The starting design is an antibody Fv that sits across the helices of an HPt domain-containing protein from Sphingomonadaceae. Its heavy chain (VH) covers a largely hydrophobic patch, and its light chain (VL) holds the adjoining surface. All structures and outcomes here are computed, not measured, with binding predicted from a model's assessment of the interface.

Target: MSGPDQKMEMLRERFHRRAASDRAEMVVALRQGDLPQLLRLAHGLAGIAAIFGYREVSVRASALEDGIERELDGTALADLGGALIAALDEVGGSSCDRRT

Starting design: VH: EVQLVESGPALVKPTQTLTLTCSFSGFSSSDFVGLVSWIRQPPGKALEWLALIFADESIRYITYSSSLKTRLTISKDTSKSQVVLTMTNMDPVDTATYYCARGEMDTVNFDLLIDLWGRGTLVTVSS VL: QPVLTQPPSASGTPGQRVTISCSGSSSNIGLYDISWYQQVPGTAPKLLIYGNNKRPSGVPDRFSGSKSATSASLAISGLQSEDEADYYCAAYEYKGDVTWVFGGGTKLTVL

Predicted structure:
């Protein structure tokens, strides 16, 4: 056993699982127009994602949070949410097979 | 017992660069996992956060107070169990007690907190 | 960019319950995880409450924290003379990078 920091490895793995769960919840919240839920999800991600090296997730989460607070319309919020979801798709590594 | 100790000059002149060292004792660098922040407090005034470093062998994250970021540099030397803060172009308004502090992140909710503070070191910037 | 606002002073007599408030200047403070720090004059701050209402080991249960949509509060029950100190609320926030913000502090006097 040569890993010097098992707590950091546990935190990174748990963050990857959290990001996948938050992504799924965010898709639902966008479809339902659930702004309170979108705000809670965005605020939580904005605070921690950058620490784990996912700065784009943090930037997009903050942008969605700001958009909700500024009461942007549904089209604008859907665009901001979509950008955050796309950033969340990159958490846990890249996939060459991810195509649409 | 885990302790953080700040060291550096008690007096600097305006325009000089301040260098402060935070030393950890009572644990090895391999046991240290967490965020280290520098916070200052001018005499009789509120606490002001300056910088944070979150670093181990696989992660390195550094951030600074937005108003002071052009003057600040934070680094961590795990081989010496030390964190160093450098602040350029010191001014009398920078007179304060400077603290280093250990942050923690819980594994369940990712709550960030500051759980251990050094004793602080007073730095006076005389005109 | 939240600004955490605290009353500059508070007071009570031994045995009383005292509360110290912390309110945000931007959106809903209910979104922030609030921590509280005690600073006895001439000493370093000490963590009292994190995660809005959690006490670290060694902090007496007469210290409690709570948060609503509009404010956070530190409550001290059974006030004692050694509780005379400055009290700070704090939060972290993201505006491009993670930053910590402290309230202005509340000086508690025990009469």
């Amino acid at each position: 056993m040569s890993g010097p920091d098992q707590k950091m490895e546990m935190l990174r793995e748990r963050f990857h699982r959290r990001a996948a769960s938050d992504r799924a919840e965010m898709v639902v919240a966008l479809r339902q127009g659930d702004l309170p839920q979108l705000l809670r999800l965005a605020h939580g991600l904005a605070g921690i994602a950058a620490i784990f090296g996912y700065r784009e997730v943090s930037v997009r989460a903050s942008a969605l949070e700001d958009g909700i607070e500024r009461e942007l319309d549904g089209t604008a919020l859907a665009d901001l949410g979509g950008a955050l979801i796309a950033a969340l798709d990159e958490v846990g590594g890249s996939s060459c097979d991810r195509r649409t | 017992e885990v302790q953080l100790v700040e060291s550096g000059p008690a007096l600097v002149k305006p325009t000089q660069t301040l260098t402060l060292t935070c030393s950890f004792s009572g644990f090895s660098s391999s046991d240290f996992v967490g965020l280290v922040s520098w916070i200052r407090q001018p005499p009789g005034k509120a606490l002001e956060w300056l910088a944070l470093i979150f670093a181990d062998e696989s992660i390195r994250y550094i951030t600074y107070s937005s108003s002071l970021k052009t003057r600040l540099t934070i680094s961590k030397d795990t081989s010496k169990s030390q964190v160093v803060l450098t602040m350029t172009n010191m001014d009398p308004v920078d007179t304060a007690t400077y603290y280093c502090a250990r942050g923690e992140m819980d594994t369940v909710n990712f709550d960030l907190l500051i759980d251990l503070w050094g004793r602080g070191t007073l730095v006076t910037v005389s005109s | 960019q939240p600004v955490l606002t605290q009353p500059p002073s508070a007071s009570g007599t031994p045995g009383q319950r005292v509360t110290i408030s912390c309110s945000g200047s931007s959106s809903n403070i209910g979104l922030y995880d609030i921590s509280w720090y005690q600073q006895v004059p001439g000493t370093a701050p000490k963590l009292l409450i994190y995660g809005n209402n959690k006490r670290p080991s060694g902090v007496p249960d007469r210290f409690s924290g709570s948060k609503s949509a509009t404010s956070a509060s530190l409550a001290i029950s059974g006030l004692q003379s050694e509780d005379e100190a400055d009290y700070y609320c704090a939060a972290y926030e993201y505006k491009g990078d993670v930053t910590w913000v402290f309230g202005g502090g509340t000086k508690l006097t025990v009469l």

Numbering is sequential along each chain rather than by an antibody scheme, and residues without a VH or VL label belong to the target. CDR-H2 lies against M8, A50, I51 and F52, while CDR-H3 extends over L11, R14, F15, R18 and I48. CDR-L1 meets L39 and H43, and CDR-L3 covers A46 and G47. Salt bridges join VH E104 to K7, VL K95 to D66 and VL D97 to R55. Each mutant is made from and compared with the current lead, initially this design.

The first mutant combines VH T107Q with VL S27N. The threonine, in CDR-H3, packs against M10 and L11 and makes a backbone hydrogen bond with R14, whereas the CDR-L1 serine has no lasting contact. Predicted affinity falls sharply, and no reliable pose emerges. A longer, polar glutamine may suit these greasy neighbors poorly, although the two substitutions cannot be separated.

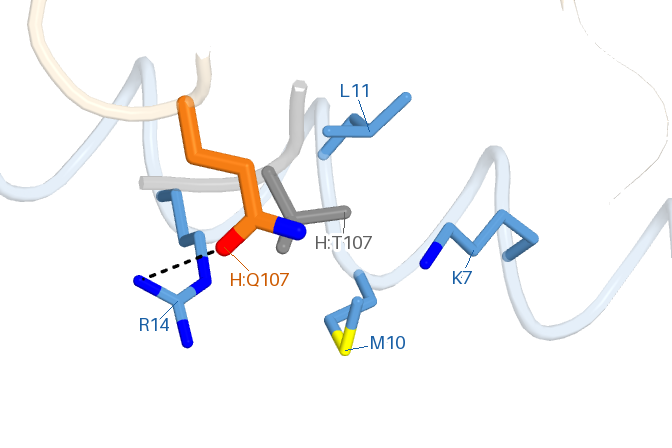
VH T107Q beside K7, M10, L11 and R14, with the old side chain gray, the new one orange and target residues blue. Dashes in these pictures mark polar contacts in a single prediction; the text follows the consensus of the predictions, so the two can differ.

In VH D56E with VL L31E/G96L, the CDR-H2 aspartate being replaced touches M8 and lies near the like-charged D5. The CDR-L1 leucine rests on L39 and H43, with a backbone hydrogen bond to the latter, and the CDR-L3 glycine makes no steady contact. The calculation strongly disfavors this mutant and cannot place it with confidence. Putting a charge where leucine covered a nonpolar surface is one plausible cost.

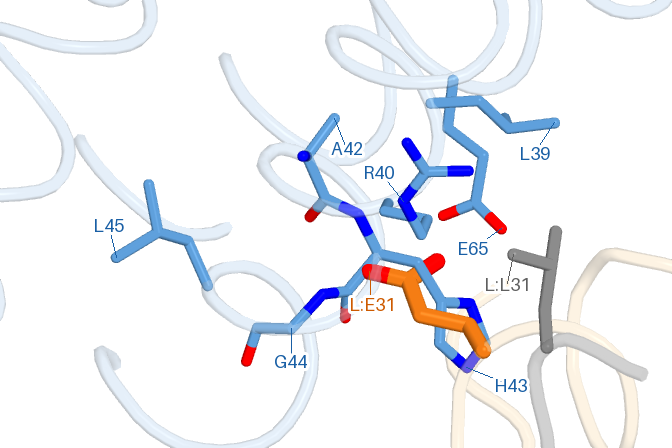
VL L31E, overlaid on the earlier pose, near L39, R40, H43 and E65.

Two conservative substitutions follow, VH Y61F and VL V98I. The CDR-H2 tyrosine contacts A50 and I51, and the CDR-L3 valine contacts G47 and I51. Predicted binding is weaker. The phenylalanine keeps only I51, the isoleucine merely grazes it, and VH L112 loses it altogether; the VL K95 salt bridge also goes. Packing around I51 appears sensitive to small changes in shape.

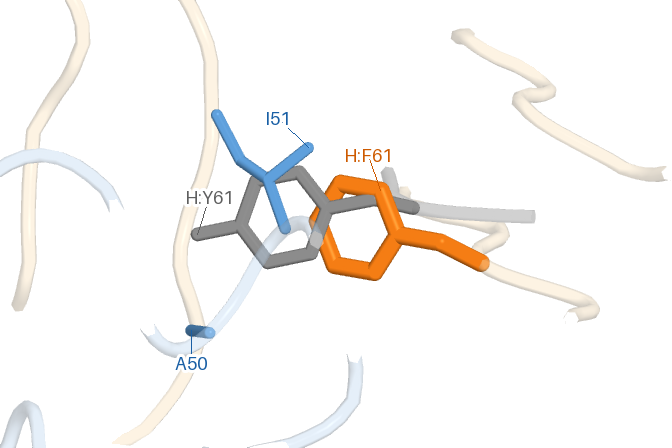
VH Y61F next to A50 and I51.

VH Y61K with VL L31F/D97S alters the tyrosine on A50 and I51, the leucine on L39 and H43, and the aspartate paired with R55. This mutant comes out far behind in the prediction, with no dependable pose. Lysine seems a poor partner for two aliphatic residues, but the bulkier phenylalanine or the missing acid could also contribute.

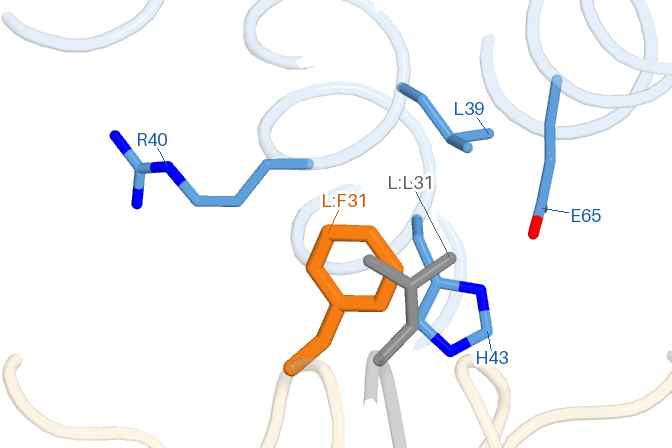
VL L31F among L39, R40, H43 and E65.

VH Y61V is paired with VL S27N, again changing the ring over A50 and I51 and the serine outside the interface. Together they are expected to hurt considerably, and the placement is uncertain. Valine is hydrophobic but may be too short to stand in for the ring. The asparagine, now present in two unfavorable mutants, also remains a suspect.

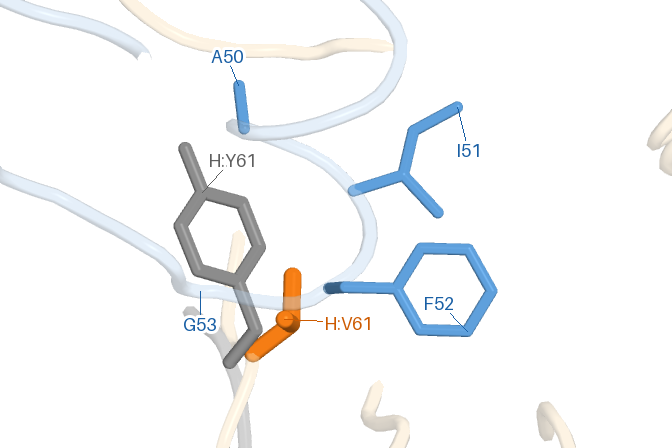
VH Y61V with A50, I51, F52 and G53.

VH V108E/F110L falls within CDR-H3, where the valine only brushes R14 and the phenylalanine lies among R14, F15, R18, I48 and F52. Predicted affinity rises, and this mutant becomes the current lead. VH E108 makes a backbone hydrogen bond with R14, and VH L110 retains the ring's partners except F52. CDR-H1 also engages, with VH S29 bonding backbone to backbone with G3 and VH F32 settling on K7 and M8, although the VL D97 salt bridge is lost. An acid plausibly suits this arginine-rich edge, and leucine may allow an easier fit, but neither is tested alone.

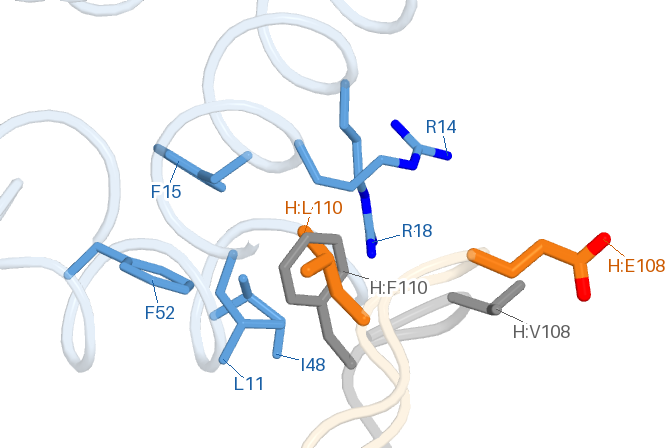
VH V108E/F110L near L11, R14, F15, R18, I48 and F52.

VH S30E with VL L31V replaces a CDR-H1 serine that skims G3 and the leucine that now spans L39, R40 and H43. The pair is disfavored by the calculation. The glutamate finds no steady partner, while the valine touches only H43 and lacks the leucine's backbone hydrogen bond. Shorter reach at VL position 31 is a likely explanation.

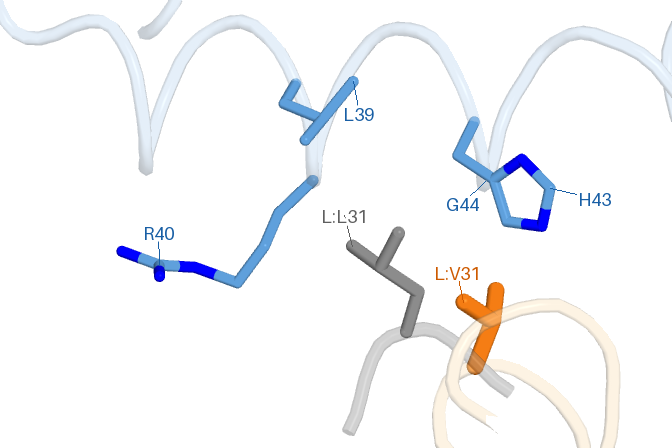
VL L31V beside L39, R40, H43 and G44.

VH E108D with VL L31V/Y94S shortens three side chains: the glutamate at R14, the same leucine, and a CDR-L3 tyrosine that covers A46, G47, S58 and S62 and hydrogen bonds to S58. Predicted binding is much weaker. The Fv shifts, the aspartate hardly reaches R14, the valine keeps only H43, and CDR-H1 loses its hold on G3, K7 and M8. VL S94 forms hydrogen bonds with H43, which apparently cannot offset these losses.

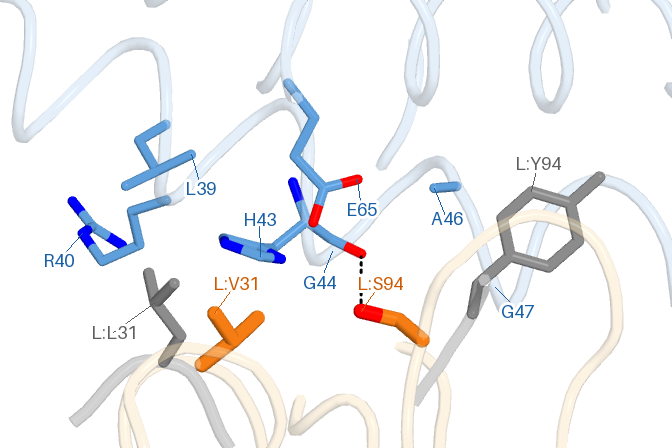
VL L31V/Y94S around L39, H43, A46 and G47.

In VH S29K/L110M with VL Y32F, the residues replaced are the serine bonded to G3, the leucine among R14, F15, R18 and I48, and a CDR-L1 tyrosine resting on H43. The mutant falls far behind in the prediction. Lacking a trustworthy pose, it offers no contacts to explain why.

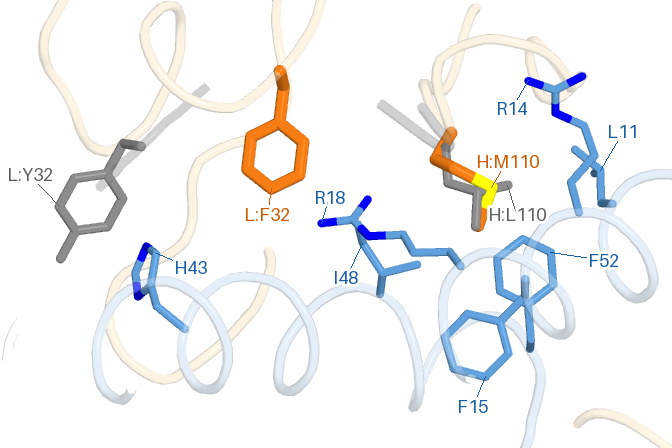
VH L110M and VL Y32F with R14, F15, R18, H43 and I48.

VL Y92H/Y94G changes two CDR-L3 tyrosines, the first scarcely touching I48 and the second spread over A46, G47, S58 and S62. Predicted affinity is essentially unchanged, so the current lead stays. The histidine has no steady contact, but the glycine bonds backbone to backbone with G47, VL G96 makes a backbone hydrogen bond with S62, and VL K95 lies against E65. A closer approach by the loop may compensate for the missing ring.

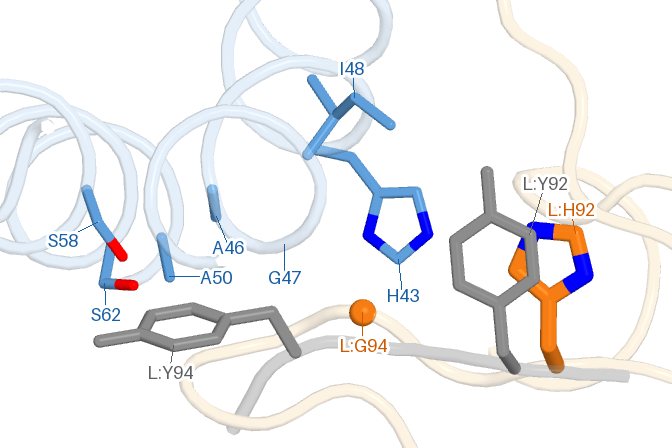
VL Y92H/Y94G near H43, A46, G47, I48, S58 and S62.

VL Y32F/Y94W keeps both positions aromatic, replacing the tyrosine on H43 and the one hydrogen bonded to S58. Here the calculation turns strongly against the mutant. The phenylalanine moves to G47, and the tryptophan adds A50 but gives up S62 and the bond to S58. VL L31 also leaves L39. Lost hydroxyls or added bulk may unsettle the light chain, despite a new salt bridge between VH D56 and R12.

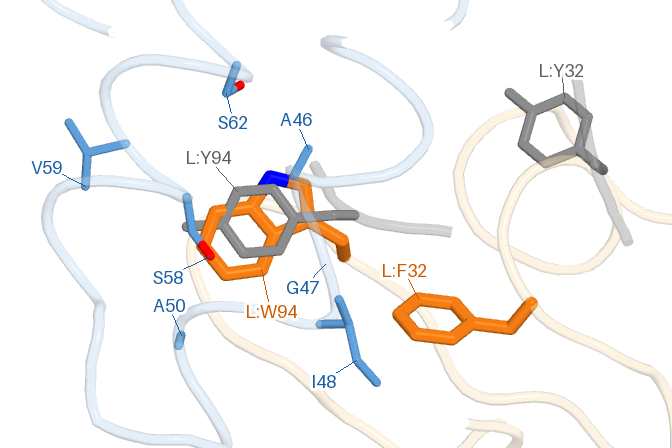
VL Y32F/Y94W beside A46, G47, A50, S58 and S62.

VH T107I/L112Y changes the threonine with a backbone hydrogen bond to R14 and the CDR-H3 leucine seated on I48 and I51. Predicted affinity drops steeply. In a shifted pose, the isoleucine contacts L11, R14, F15, I48 and F52, but the tyrosine has no steady partner and VH F54 loses I51. The ring may be too large for the space the leucine filled.

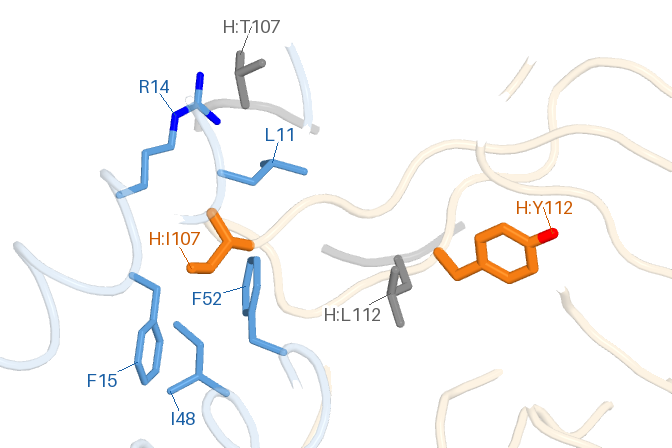
VH T107I/L112Y with L11, R14, F15, I48 and F52, the earlier binder overlaid on the new pose.

VH S29K/F54L/Y61H alters the serine at G3 and both CDR-H2 rings, the phenylalanine on M8 and I51 and the tyrosine on A50 and I51. These substitutions are expected to hurt badly, and no convincing pose results. Smaller side chains may leave I51 poorly covered, though the lysine also appeared in an earlier unfavorable mutant.

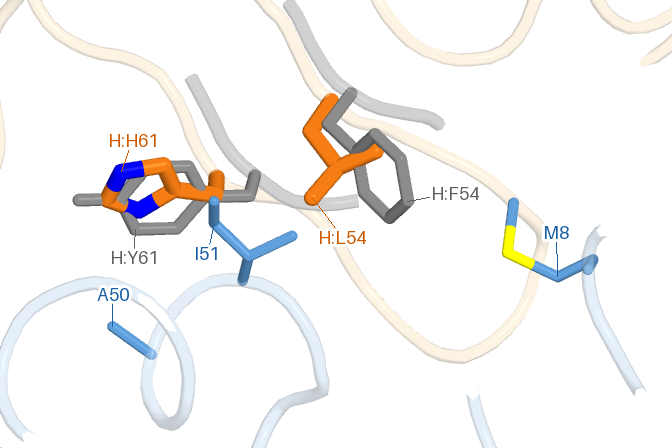
VH F54L/Y61H, overlaid on the earlier pose, near M8, A50 and I51.

VH F54P with VL Y94G removes the ring on M8 and I51 and the one over A46, G47, S58 and S62. Predicted binding weakens greatly. The Fv moves, and neither new residue keeps a steady contact. Because the glycine was tolerated alongside VL Y92H, suspicion falls on the proline, which removes aromatic surface and constrains the backbone.

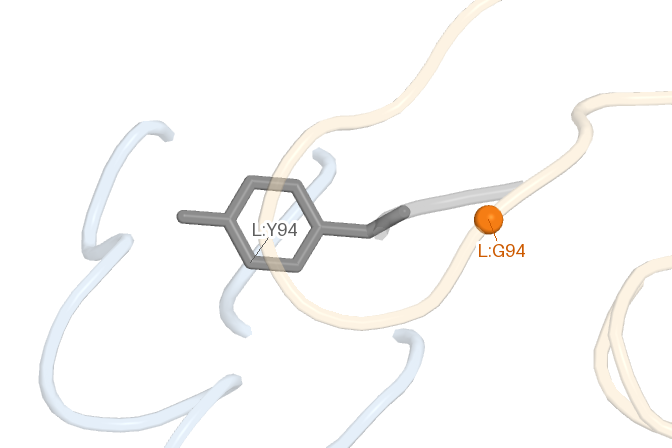
VL Y94G, with the earlier binder overlaid on the new pose and no target residue near enough to draw.

VH F32L/D106N/L110T replaces the phenylalanine on K7 and M8, a CDR-H3 aspartate that just reaches L11, and the leucine among R14, F15, R18 and I48. The mutant comes out behind in the prediction. As the pose shifts, VH L32 disengages, VH N106 only brushes R14, and VH T110 keeps just R18 and I48. The VH E104 salt bridge also breaks. Reduced hydrophobic coverage probably contributes.

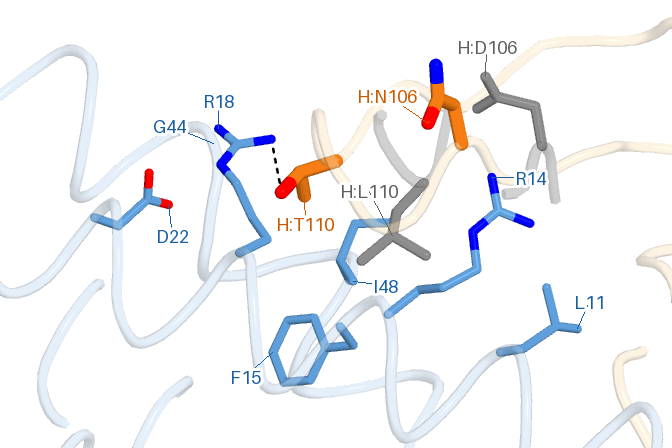
VH D106N/L110T near L11, R14, F15, R18 and I48.

VH S30E/T107I with VL N28K changes the serine skimming G3, the threonine bonded to R14, and a CDR-L1 asparagine with no lasting contact. The calculation strongly favors this mutant, which becomes the current lead. The isoleucine nestles against L11, R14, F15 and F52, the lysine forms a salt bridge with E69, and the glutamate only grazes K7. VH E108 now makes a salt bridge with R14, and VH F54 gains F52. Hydrophobic filling and charge pairing plausibly both help, though no substitution is isolated. The result also suggests that VL L31V and VH L112Y were the liabilities when VH S30E and VH T107I appeared earlier.

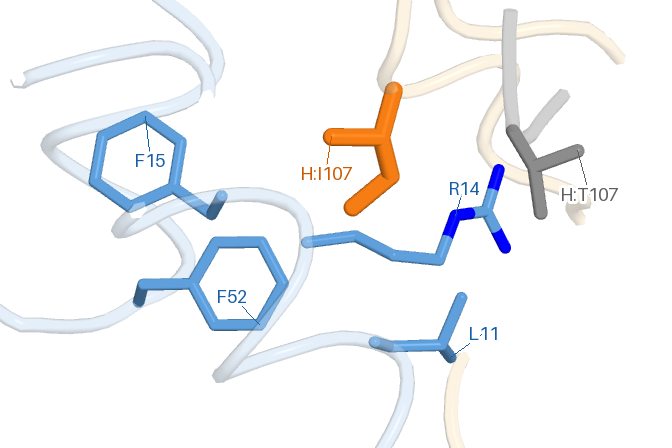
VH T107I among L11, R14, F15 and F52, the earlier binder overlaid on the new pose.

The best design overall therefore carries VH S30E/T107I/V108E/F110L and VL N28K. Its interface is modelled with confidence, and its predicted binding is much stronger than that of the starting design.

Final design: VH: EVQLVESGPALVKPTQTLTLTCSFSGFSSEDFVGLVSWIRQPPGKALEWLALIFADESIRYITYSSSLKTRLTISKDTSKSQVVLTMTNMDPVDTATYYCARGEMDIENLDLLIDLWGRGTLVTVSS VL: QPVLTQPPSASGTPGQRVTISCSGSSSKIGLYDISWYQQVPGTAPKLLIYGNNKRPSGVPDRFSGSKSATSASLAISGLQSEDEADYYCAAYEYKGDVTWVFGGGTKLTVL

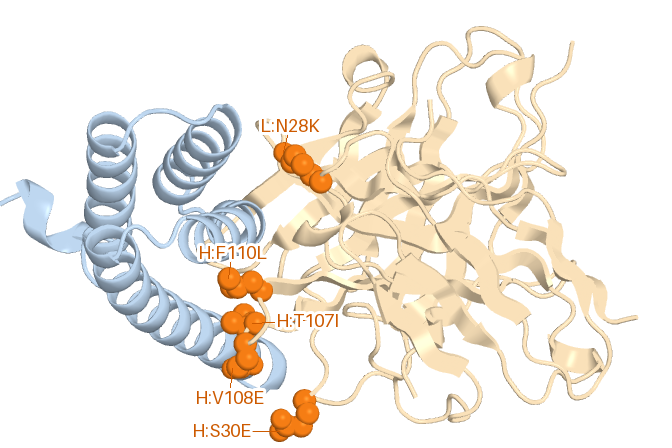
The final complex, with the target pale blue, the binder pale orange and the side chains that differ from the start as orange spheres.

Against this target, the predictions favor close hydrophobic coverage of M8, L11, F15, I48, I51 and F52. The rings of VH F32, VH F54 and VH Y61 supply part of it, and the branched aliphatic side chains of VH I107, VH L110 and VH L112 supply much of the rest. On the light chain, the preferred arrangement keeps VL L31 on L39 and H43, VL Y32 on H43 and VL V98 on G47 and I51, while VL position 94 accepts tyrosine or, in one context, glycine. Complementary charges fit at the margins, with VH E108 facing R14 and VL K28 facing E69, whereas the original salt bridge to R55 appears dispensable.

Since every mutant combines substitutions, these preferences remain inferences. The predictions argue against replacing the CDR-H2 rings or VL L31, putting polar side chains at VH positions 107 and 110, and crowding VH position 112 with an aromatic ring.